# Side-chain changes in a nanobody designed against bacterial glutaredoxin

The target is a bacterial glutaredoxin.

Target sequence: MQDEVRSRIDELIKNNRVMVFMKGNKVFPSCGFSAQVVQILKHHGAEFETFNVLSDPDVRAGIKEYSDWPTIPQVYVDGEFVGGCDIVTDMHNSGELQKVLVVES

Starting nanobody, numbered sequentially rather than by an antibody scheme: QLQLVESGGGLVQAGGSLRLSCTASGSTFLMGWFRQGPGKEREFVAVISLSGGAMYYVDSVKGRFTISRDNAKNTLYLQMNSLKSEDTAVYYCAATLPNSDDDVYWGKGTRVTVSS

Backbone model:
Amino acid sequence: MQDEVRSRIDELIKNNRVMVFMKGNKVFPSCGFSAQVVQILKHHGAEFETFNVLSDPDVRAGIKEYSDWPTIPQVYVDGEFVGGCDIVTDMHNSGELQKVLVVES
Amino acid sequence: QLQLVESGGGLVQAGGSLRLSCTASGSTFLMGWFRQGPGKEREFVAVISLSGGAMYYVDSVKGRFTISRDNAKNTLYLQMNSLKSEDTAVYYCAATLPNSDDDVYWGKGTRVTVSS
């Protein structure tokens, strides 16, 4: 991964407490997996930012290397990789996601 | 392979109403309407969640258009009231599949013409 791509990914993750790399946008995600992650985060009332990887092939490839995770979507909270659609769904169903999304003072 | 078939388009006078339908050949997750006016790019109109509990509209149609769905019939609706000439467009149904990496599926569109 080029240094410029890594720096861009770092900036997105550091500047947004909850950051989602996904297909499509927040209003109409471009696949079912991305749509499910967005729906879950909206259900929790989370404030989050999204990046449409379909718009940037370098970031699409780079984010998989960055997390060592082969699929999209990818969710980051407080600079830490939380998971993709399956993990976020499991955490939502178990109640663990709410604990991760709560802002601590 | 999901198929989406729109219907209900036509010619209507300004201030009038139309109801669009879109029937899916199978189960869907997120569903929505887009439109493409003459010489314009396709633009978002409305989206509805699987449960129907979350809906969002582009500002230009808020209060005039209502999106709804009937999951038992695999059918999406758009009730269009107080139509304006700027609503003239080909209206496209869009859907995602549940638990899928497939790109958005599109219908072939239904034409709406609003005469002044």
């Amino acid at each position: 991964m080029q240094d410029e791509v890594r720096s861009r990914i770092d900036e997105l993750i550091k500047n947004n407490r909850v950051m989602v790399f996904m297909k499509g946008n927040k209003v109409f995600p471009s696949c079912g997996f991305s749509a499910q992650v967005v729906q879950i985060l909206k259900h929790h009332g989370a404030e989050f930012e999204t990046f449409n990887v379909l718009s940037d092939p370098d970031v699409r490839a780079g984010i998989k290397e960055y997390s060592d995770w082969p699929t999209i979507p990818q969710v980051y909270v407080d600079g830490e990789f939380v998971g993709g659609c399956d993990i976020v769904t499991d955490m939502h169903n178990s109640g663990e996601l709410q604990k991760v999304l709560v802002v601590e003072s | 392979q999901l198929q989406l078939v729109e219907s209900g388009g036509g010619l209507v006078q300004a201030g009038g109403s139309l109801r669009l339908s879109c029937t899916a050949s199978g189960s869907t997750f997120l569903m929505g309407w887009f439109r493409q006016g003459p010489g314009k790019e396709r633009e978002f109109v409305a989206v509805i969640s699987l449960s129907g509990g979350a809906m969002y509209y582009v500002d230009s149609v808020k209060g005039r258009f209502t999106i709804s769905r009937d999951n038992a019939k695999n059918t999406l609706y758009l009730q269009m009231n107080s139509l304006k000439s700027e609503d003239t467009a080909v209206y496209y149904c869009a859907a995602t599949l549940p638990n899928s990496d497939d790109d958005v599926y599109w219908g072939k569109g239904t034409r709406v013409t609003v005469s002044s």

Every structure and binding outcome here is a prediction from a modelled interface, and none is measured.

Step 1. Binder Asp103 changes to Gly and Val104 to Trp. Asp103 only grazes target Ser30, while Val104 rests against target Phe28 and Ser30 and shares a backbone hydrogen bond with the latter. According to the prediction, the variant binds far worse than the starting design, which remains the incumbent. No reliable pose emerges. The bulky indole or a more flexible backbone could be responsible, and this step cannot separate them.

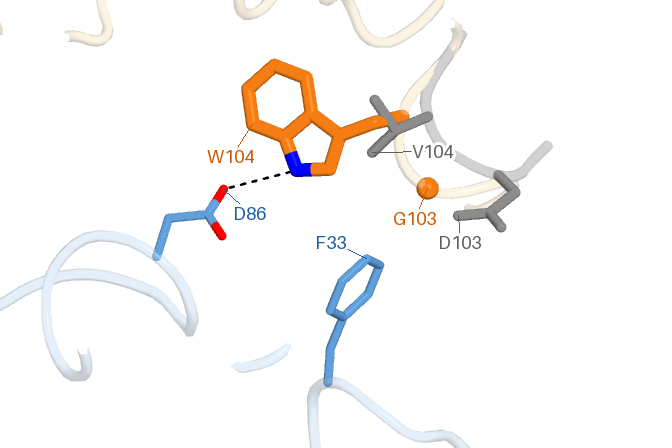
Asp103 to Gly and Val104 to Trp, with the old binder laid onto the new pose, old side chains in gray, new ones in orange, and target Phe33 and Asp86 in blue. Only one of the repeated predictions is pictured each time, with dashes for its possible hydrogen bonds; the description keeps to bonds found in a majority of the models.

Step 2. Binder Leu30, which lies against target Phe28, Pro29 and Ala35, changes to Ile, and binder Gly32, at the edge of target Phe28, changes to Lys. The predicted consequence is that binding worsens greatly. The model cannot place the variant with confidence. A long, charged chain beside the phenyl ring is a plausible cause, although the altered branching at position 30 may contribute.

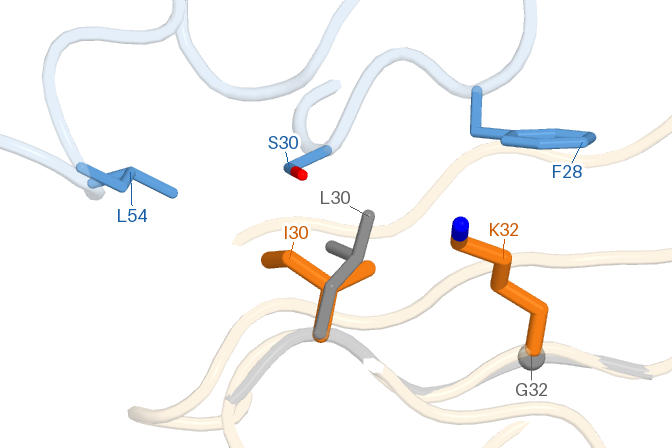
Leu30 to Ile and Gly32 to Lys near target Phe28, Ser30 and Leu54, with the old binder superimposed on the new pose.

Step 3. Binder Asp101 changes to Gly. The aspartate forms a salt bridge with target Lys23 and leans on target Phe33. Set against the incumbent, the variant is expected to bind far more weakly. Its position on the target becomes uncertain. Glycine removes the charge and loosens the backbone, so Asp101 probably helps to anchor this loop, to shape it, or both.

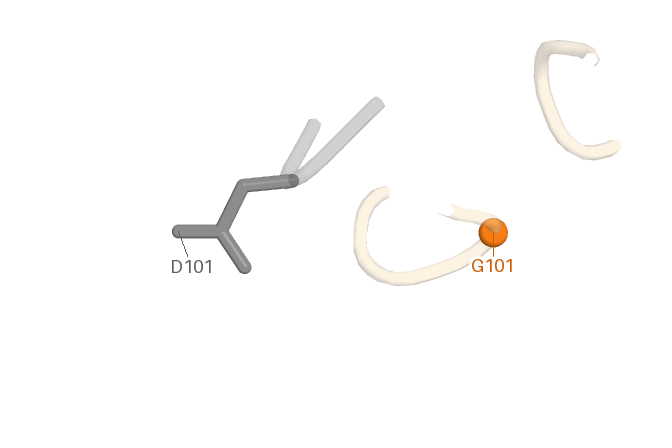
Asp101 to Gly, with the old binder laid onto the new pose and no target residue near enough to draw.

Step 4. Binder Val47, one of the residues surrounding target Phe28, changes to Thr. The computed effect on binding is an increase, and Thr47 is carried forward. Threonine meets the same ring, so the contacts do not explain the gain. It keeps the branched shape of valine while adding a hydroxyl, which might suit a partly exposed position.

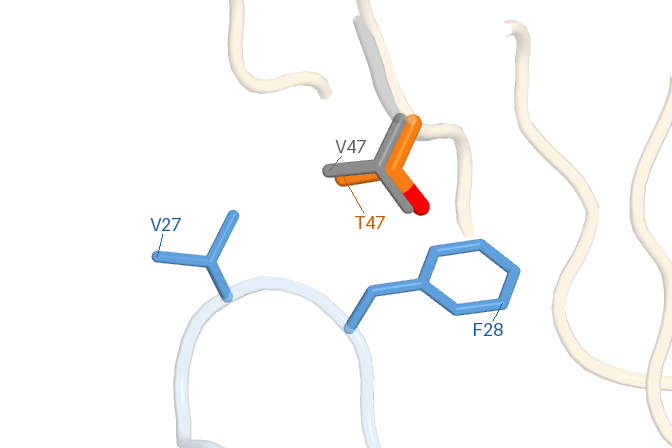
Val47 to Thr beside target Val27 and Phe28.

Step 5. Binder Tyr56, which rests on target Val27, changes to Ala. According to the prediction, this variant binds better than the incumbent and replaces it. Alanine makes no consistent contact with the target. The tyrosine may have cost more in crowding or burial of its hydroxyl than its packing returned, which suggests that a contact need not be a benefit.

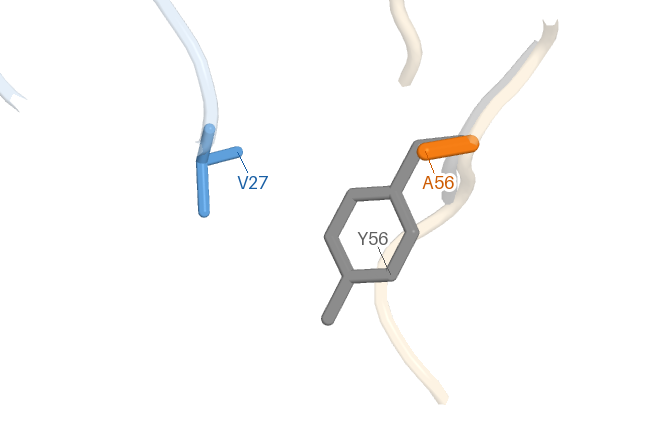
Tyr56 to Ala beside target Val27.

Step 6. Binder Met31 changes to Ile and Ala94 to Val. The methionine only brushes target Phe28, whereas the alanine sits against it. With these two changes, modelled binding worsens sharply. No dependable complex is obtained. Valine may take up space that the target ring needs, but an effect of Ile31 on the neighbouring loop cannot be excluded.

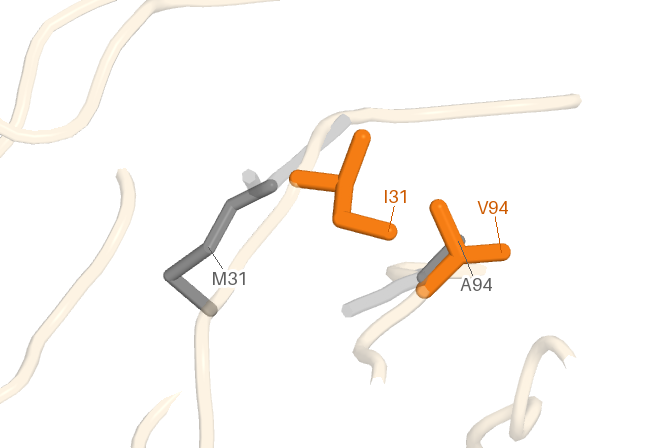
Met31 to Ile and Ala94 to Val, with the old binder superimposed on the new pose and no target residue close enough to show.

Step 7. Binder Ser49 changes to Asp and Ala95 to Ser. Both make marginal contacts, with target Gln39 and Phe28 respectively. Compared with the incumbent, the variant is predicted to bind more tightly, and both changes join Thr47 and Ala56. Asp49 still only grazes Gln39, and Ser95 has no persistent target contact. The contacts leave the gain unexplained, and neither change can be credited alone.

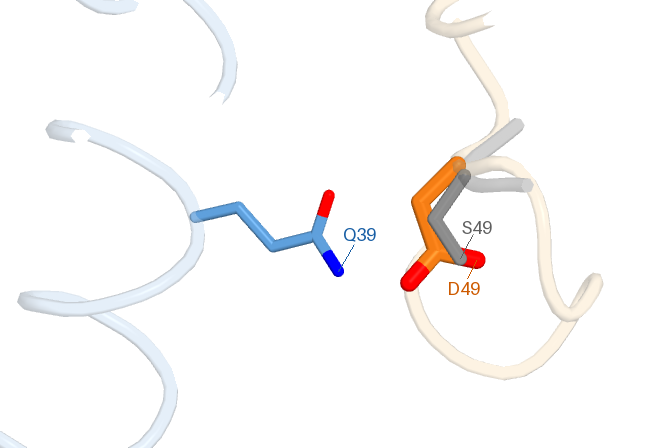
Ser49 to Asp beside target Gln39.

Step 8. Binder Gly32 changes to Ala and Asp103 to Asn. The old residues lightly touch target Phe28 and Ser30, respectively. The computed effect on binding is a decrease. Ala32 now presses on Phe28, while binder Thr47 loses its contact with that ring. Even one methyl group may shift the ring from its seat, though the charge lost at position 103 could also matter.

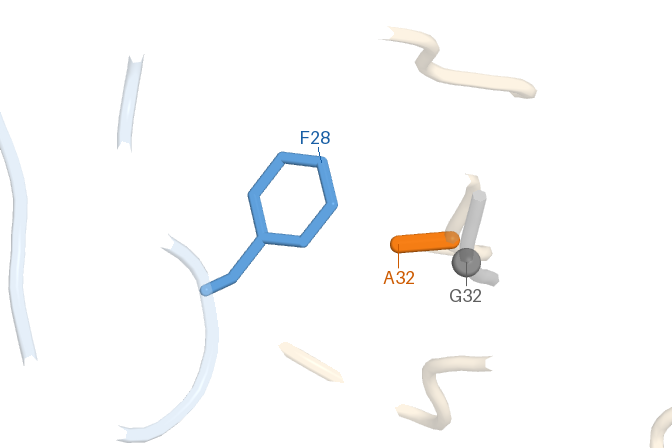
Gly32 to Ala beside target Phe28.

Step 9. Binder Leu30, in contact with target Phe28, Pro29 and Ala35, changes to Phe. According to the prediction, the variant binds far worse than the incumbent. Phe30 keeps Pro29 and Ala35 but exchanges Phe28 for target Gln39. Binder Phe29 also gains contact with Gln39, and binder Thr47 with target Val27. These peripheral additions apparently cannot replace the fit of leucine against Phe28.

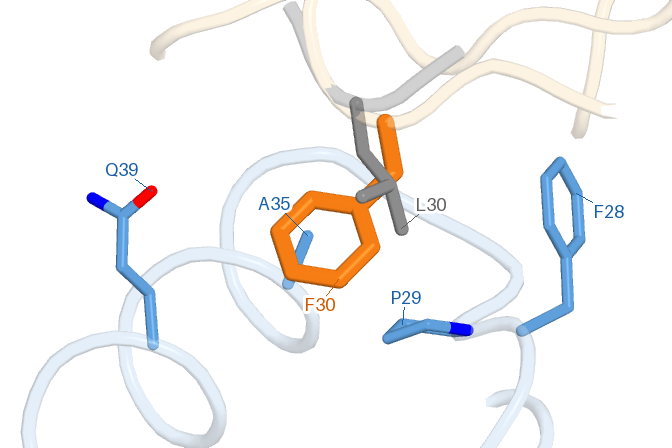
Leu30 to Phe among target Phe28, Pro29, Ala35 and Gln39.

Step 10. Binder Asp101, paired with target Lys23 and lying against target Phe33, changes to Arg. The predicted consequence is that binding worsens. Arginine retains the Phe33 contact, but a backbone hydrogen bond to Lys23 takes the place of the salt bridge. Together with step 3, this suggests that the negative charge matters, and that a side chain able to reach Phe33 preserves some of what glycine loses.

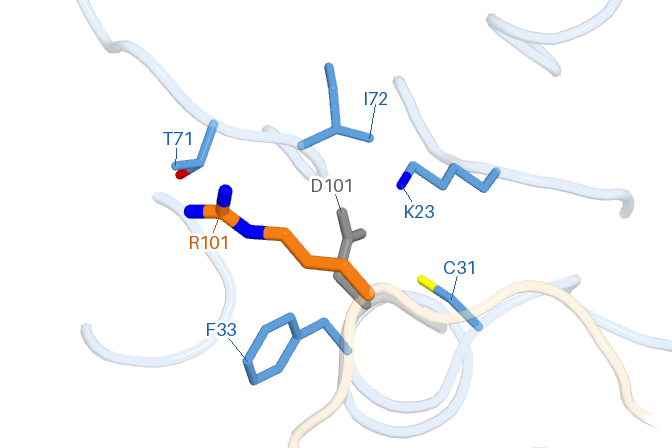
Asp101 to Arg among target Lys23, Cys31, Phe33, Thr71 and Ile72.

Step 11. Binder Ser100 changes to Val. The backbone of the serine is hydrogen bonded to the backbone of target Gly32 and Phe33. Relative to the incumbent, the variant is expected to bind far more weakly. Its pose is unreliable. Although valine has the same backbone groups, its branched, nonpolar side chain may prevent the close approach that these bonds require.

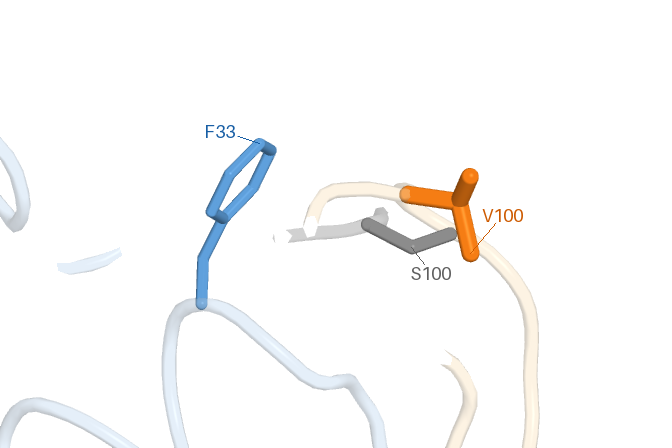
Ser100 to Val beside target Phe33.

Step 12. Binder Asp49 changes back to Ser, and Val104 changes to Leu. Asp49 skims target Gln39, while Val104 contacts target Phe28 and Ser30 and bonds to the Ser30 backbone. The modelled effect on binding is a decrease. Both new residues keep those interactions, but binder Ala94 loses contact with Phe28. The longer leucine may disturb the packing around the ring, or the reversion may undo some of the gain from step 7.

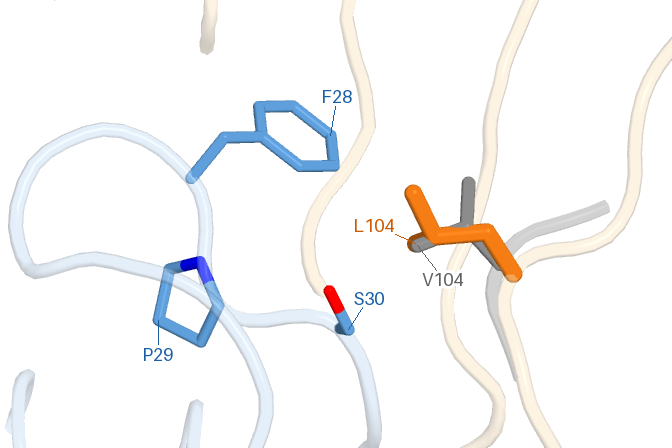
Val104 to Leu beside target Phe28, Pro29 and Ser30.

Step 13. Binder Val104 changes to Trp, this time alone. The valine lies against target Phe28 and Ser30, with its backbone bonded to that of Ser30. According to the prediction, the variant binds far worse than the incumbent. The model finds no convincing arrangement. The indole is probably too large for this site, and it could account for step 1 without any contribution from Gly103.

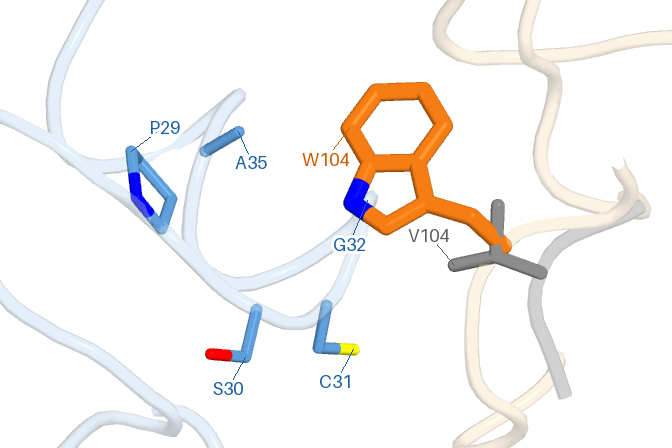
Val104 to Trp near target Pro29, Ser30, Cys31, Gly32 and Ala35, with the old binder laid onto the new pose.

Step 14. Binder Thr47, which contacts target Phe28, changes back to Val, and binder Asn99, which just reaches target Phe33, changes to Met. With this pair, predicted binding holds about level, and the incumbent stays. Val47 still meets Phe28, while Met99 settles against target Phe33 and Cys85. The added nonpolar packing may offset the loss of the threonine favored in step 4, but Met99 is not tested alone.

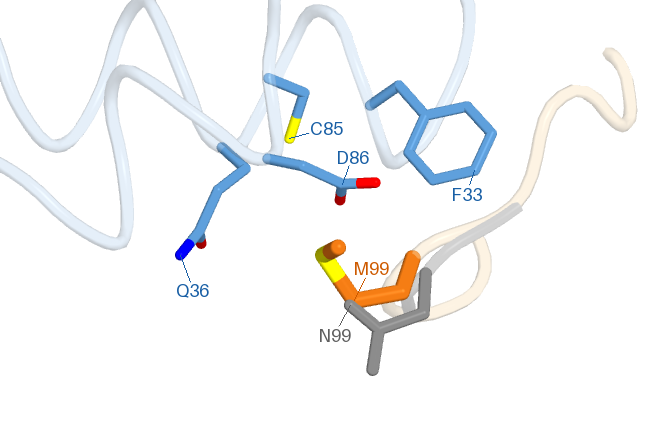
Asn99 to Met among target Phe33, Gln36, Cys85 and Asp86.

Step 15. Binder Gly32, in marginal contact with target Phe28, changes to Phe. Set against the incumbent, the variant is predicted to bind more weakly. The new ring contacts target Phe28 and Pro29, and binder Trp106 also reaches Phe28, but binder Leu30, Thr47 and Ala94 all lose it. As in step 8, a side chain here seems to occupy space that glycine leaves open for the target ring.

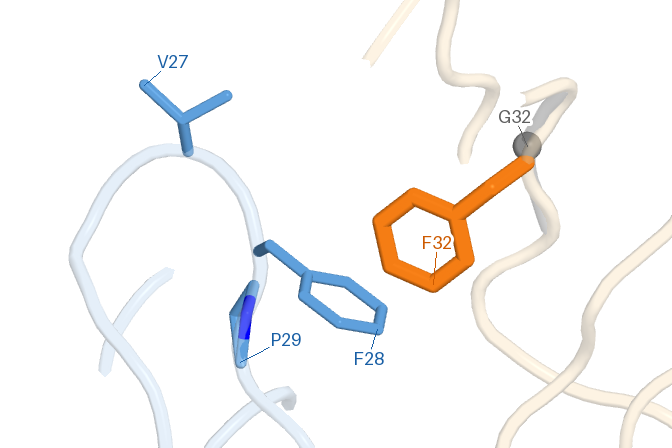
Gly32 to Phe beside target Val27, Phe28 and Pro29.

Step 16. Binder Ser100, whose backbone bonds to that of target Gly32 and Phe33, changes to Thr. The computed effect on binding is a decrease. Both hydrogen bonds persist, so the contacts alone do not explain the loss. Threonine and valine each branch next to the backbone, which may strain this loop, and the milder penalty for threonine hints that a hydroxyl helps.

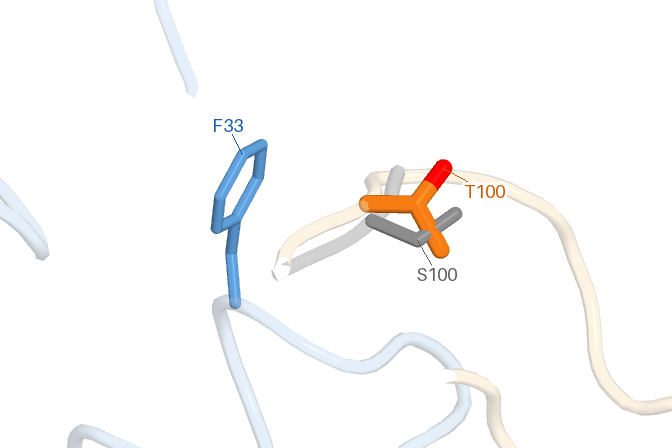
Ser100 to Thr beside target Phe33.

Step 17. Binder Asp49, at the fringe of target Gln39, changes to Ile. According to the prediction, the variant binds worse than the incumbent. Isoleucine nevertheless makes fuller contact with Gln39. A hydrocarbon side chain offers the glutamine amide no hydrogen bond and may shield it from water, so this site probably suits a polar residue.

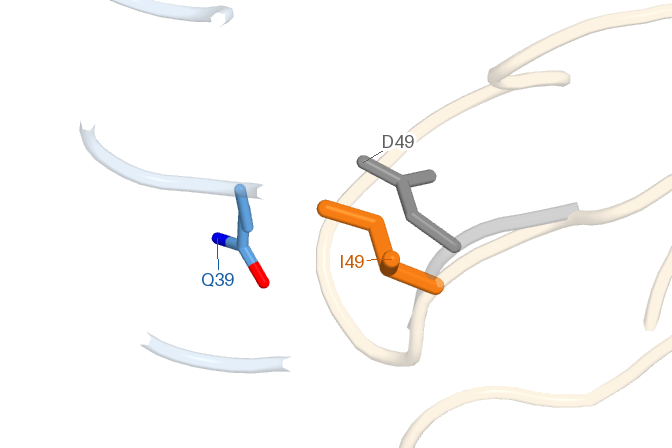
Asp49 to Ile beside target Gln39.

Step 18. Binder Leu30 changes to Phe and Asp102 to Glu. The leucine lies against target Phe28, Pro29 and Ala35, and the aspartate skirts target Ser30, Cys31 and Gly32. The predicted consequence is that binding worsens greatly. Phe30 again trades Phe28 for target Gln39, with the same peripheral gains as in step 9, while Glu102 brushes only Ser30 and Cys31. The phenylalanine is probably the main cause, and glutamate does not rescue it.

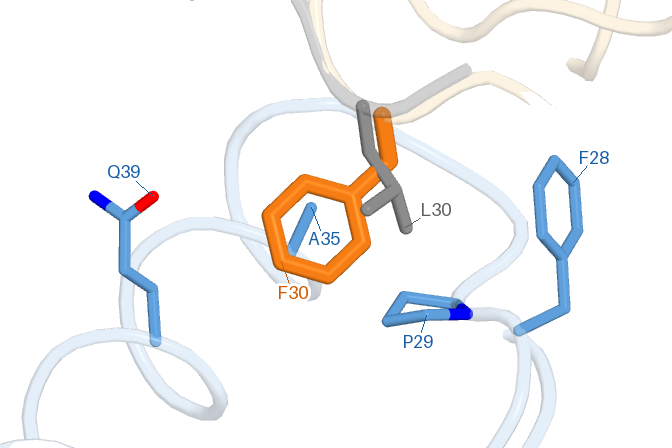
Leu30 to Phe with target Phe28, Pro29, Ala35 and Gln39.

The best design overall is the variant from step 7, which carries Val47 to Thr, Ser49 to Asp, Tyr56 to Ala and Ala95 to Ser. It is predicted to bind far better than the starting design, and its interface is modelled with confidence.

Final sequence: QLQLVESGGGLVQAGGSLRLSCTASGSTFLMGWFRQGPGKEREFVATIDLSGGAMAYVDSVKGRFTISRDNAKNTLYLQMNSLKSEDTAVYYCASTLPNSDDDVYWGKGTRVTVSS

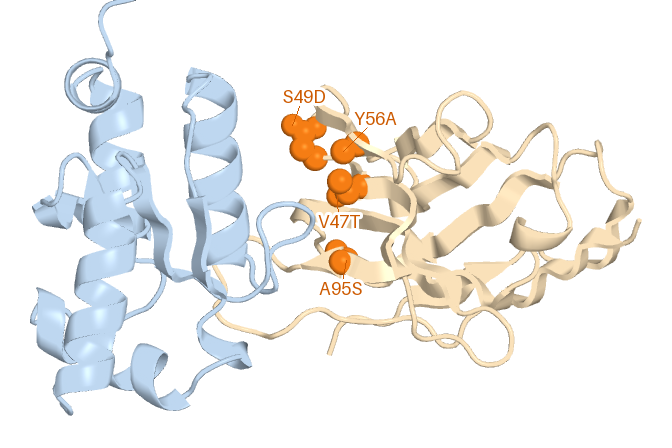
The final complex, with the target in pale blue, the binder in pale orange, and side chains that differ from the start as orange spheres.

The predictions favor a binder that encloses target Phe28 without crowding it. Binder Leu30, Phe34, Thr47, Ala94 and Val104 surround the ring, and binder Gly32 appears to leave room for it. Single changes support leucine over phenylalanine at position 30, threonine over valine at 47, and valine over tryptophan at 104. Nearby, binder Phe29 meets target Ala35 and Gln36, binder Phe44 meets target Val27, and binder Thr96 meets target Cys31, although these three positions, like binder Phe34, are never varied.

The polar part of the interface rests on backbone hydrogen bonds from binder Ser100 and Val104, and on the salt bridge from binder Asp101 to target Lys23. Here the predictions favor a small, unbranched serine at position 100 and a negative charge at 101. At the binder's periphery they prefer alanine to tyrosine at 56 and aspartate to isoleucine at 49. They count against extra bulk around target Phe28, branching at binder position 100, loss of the salt bridge, and new contacts gained at the expense of those that hold the target ring.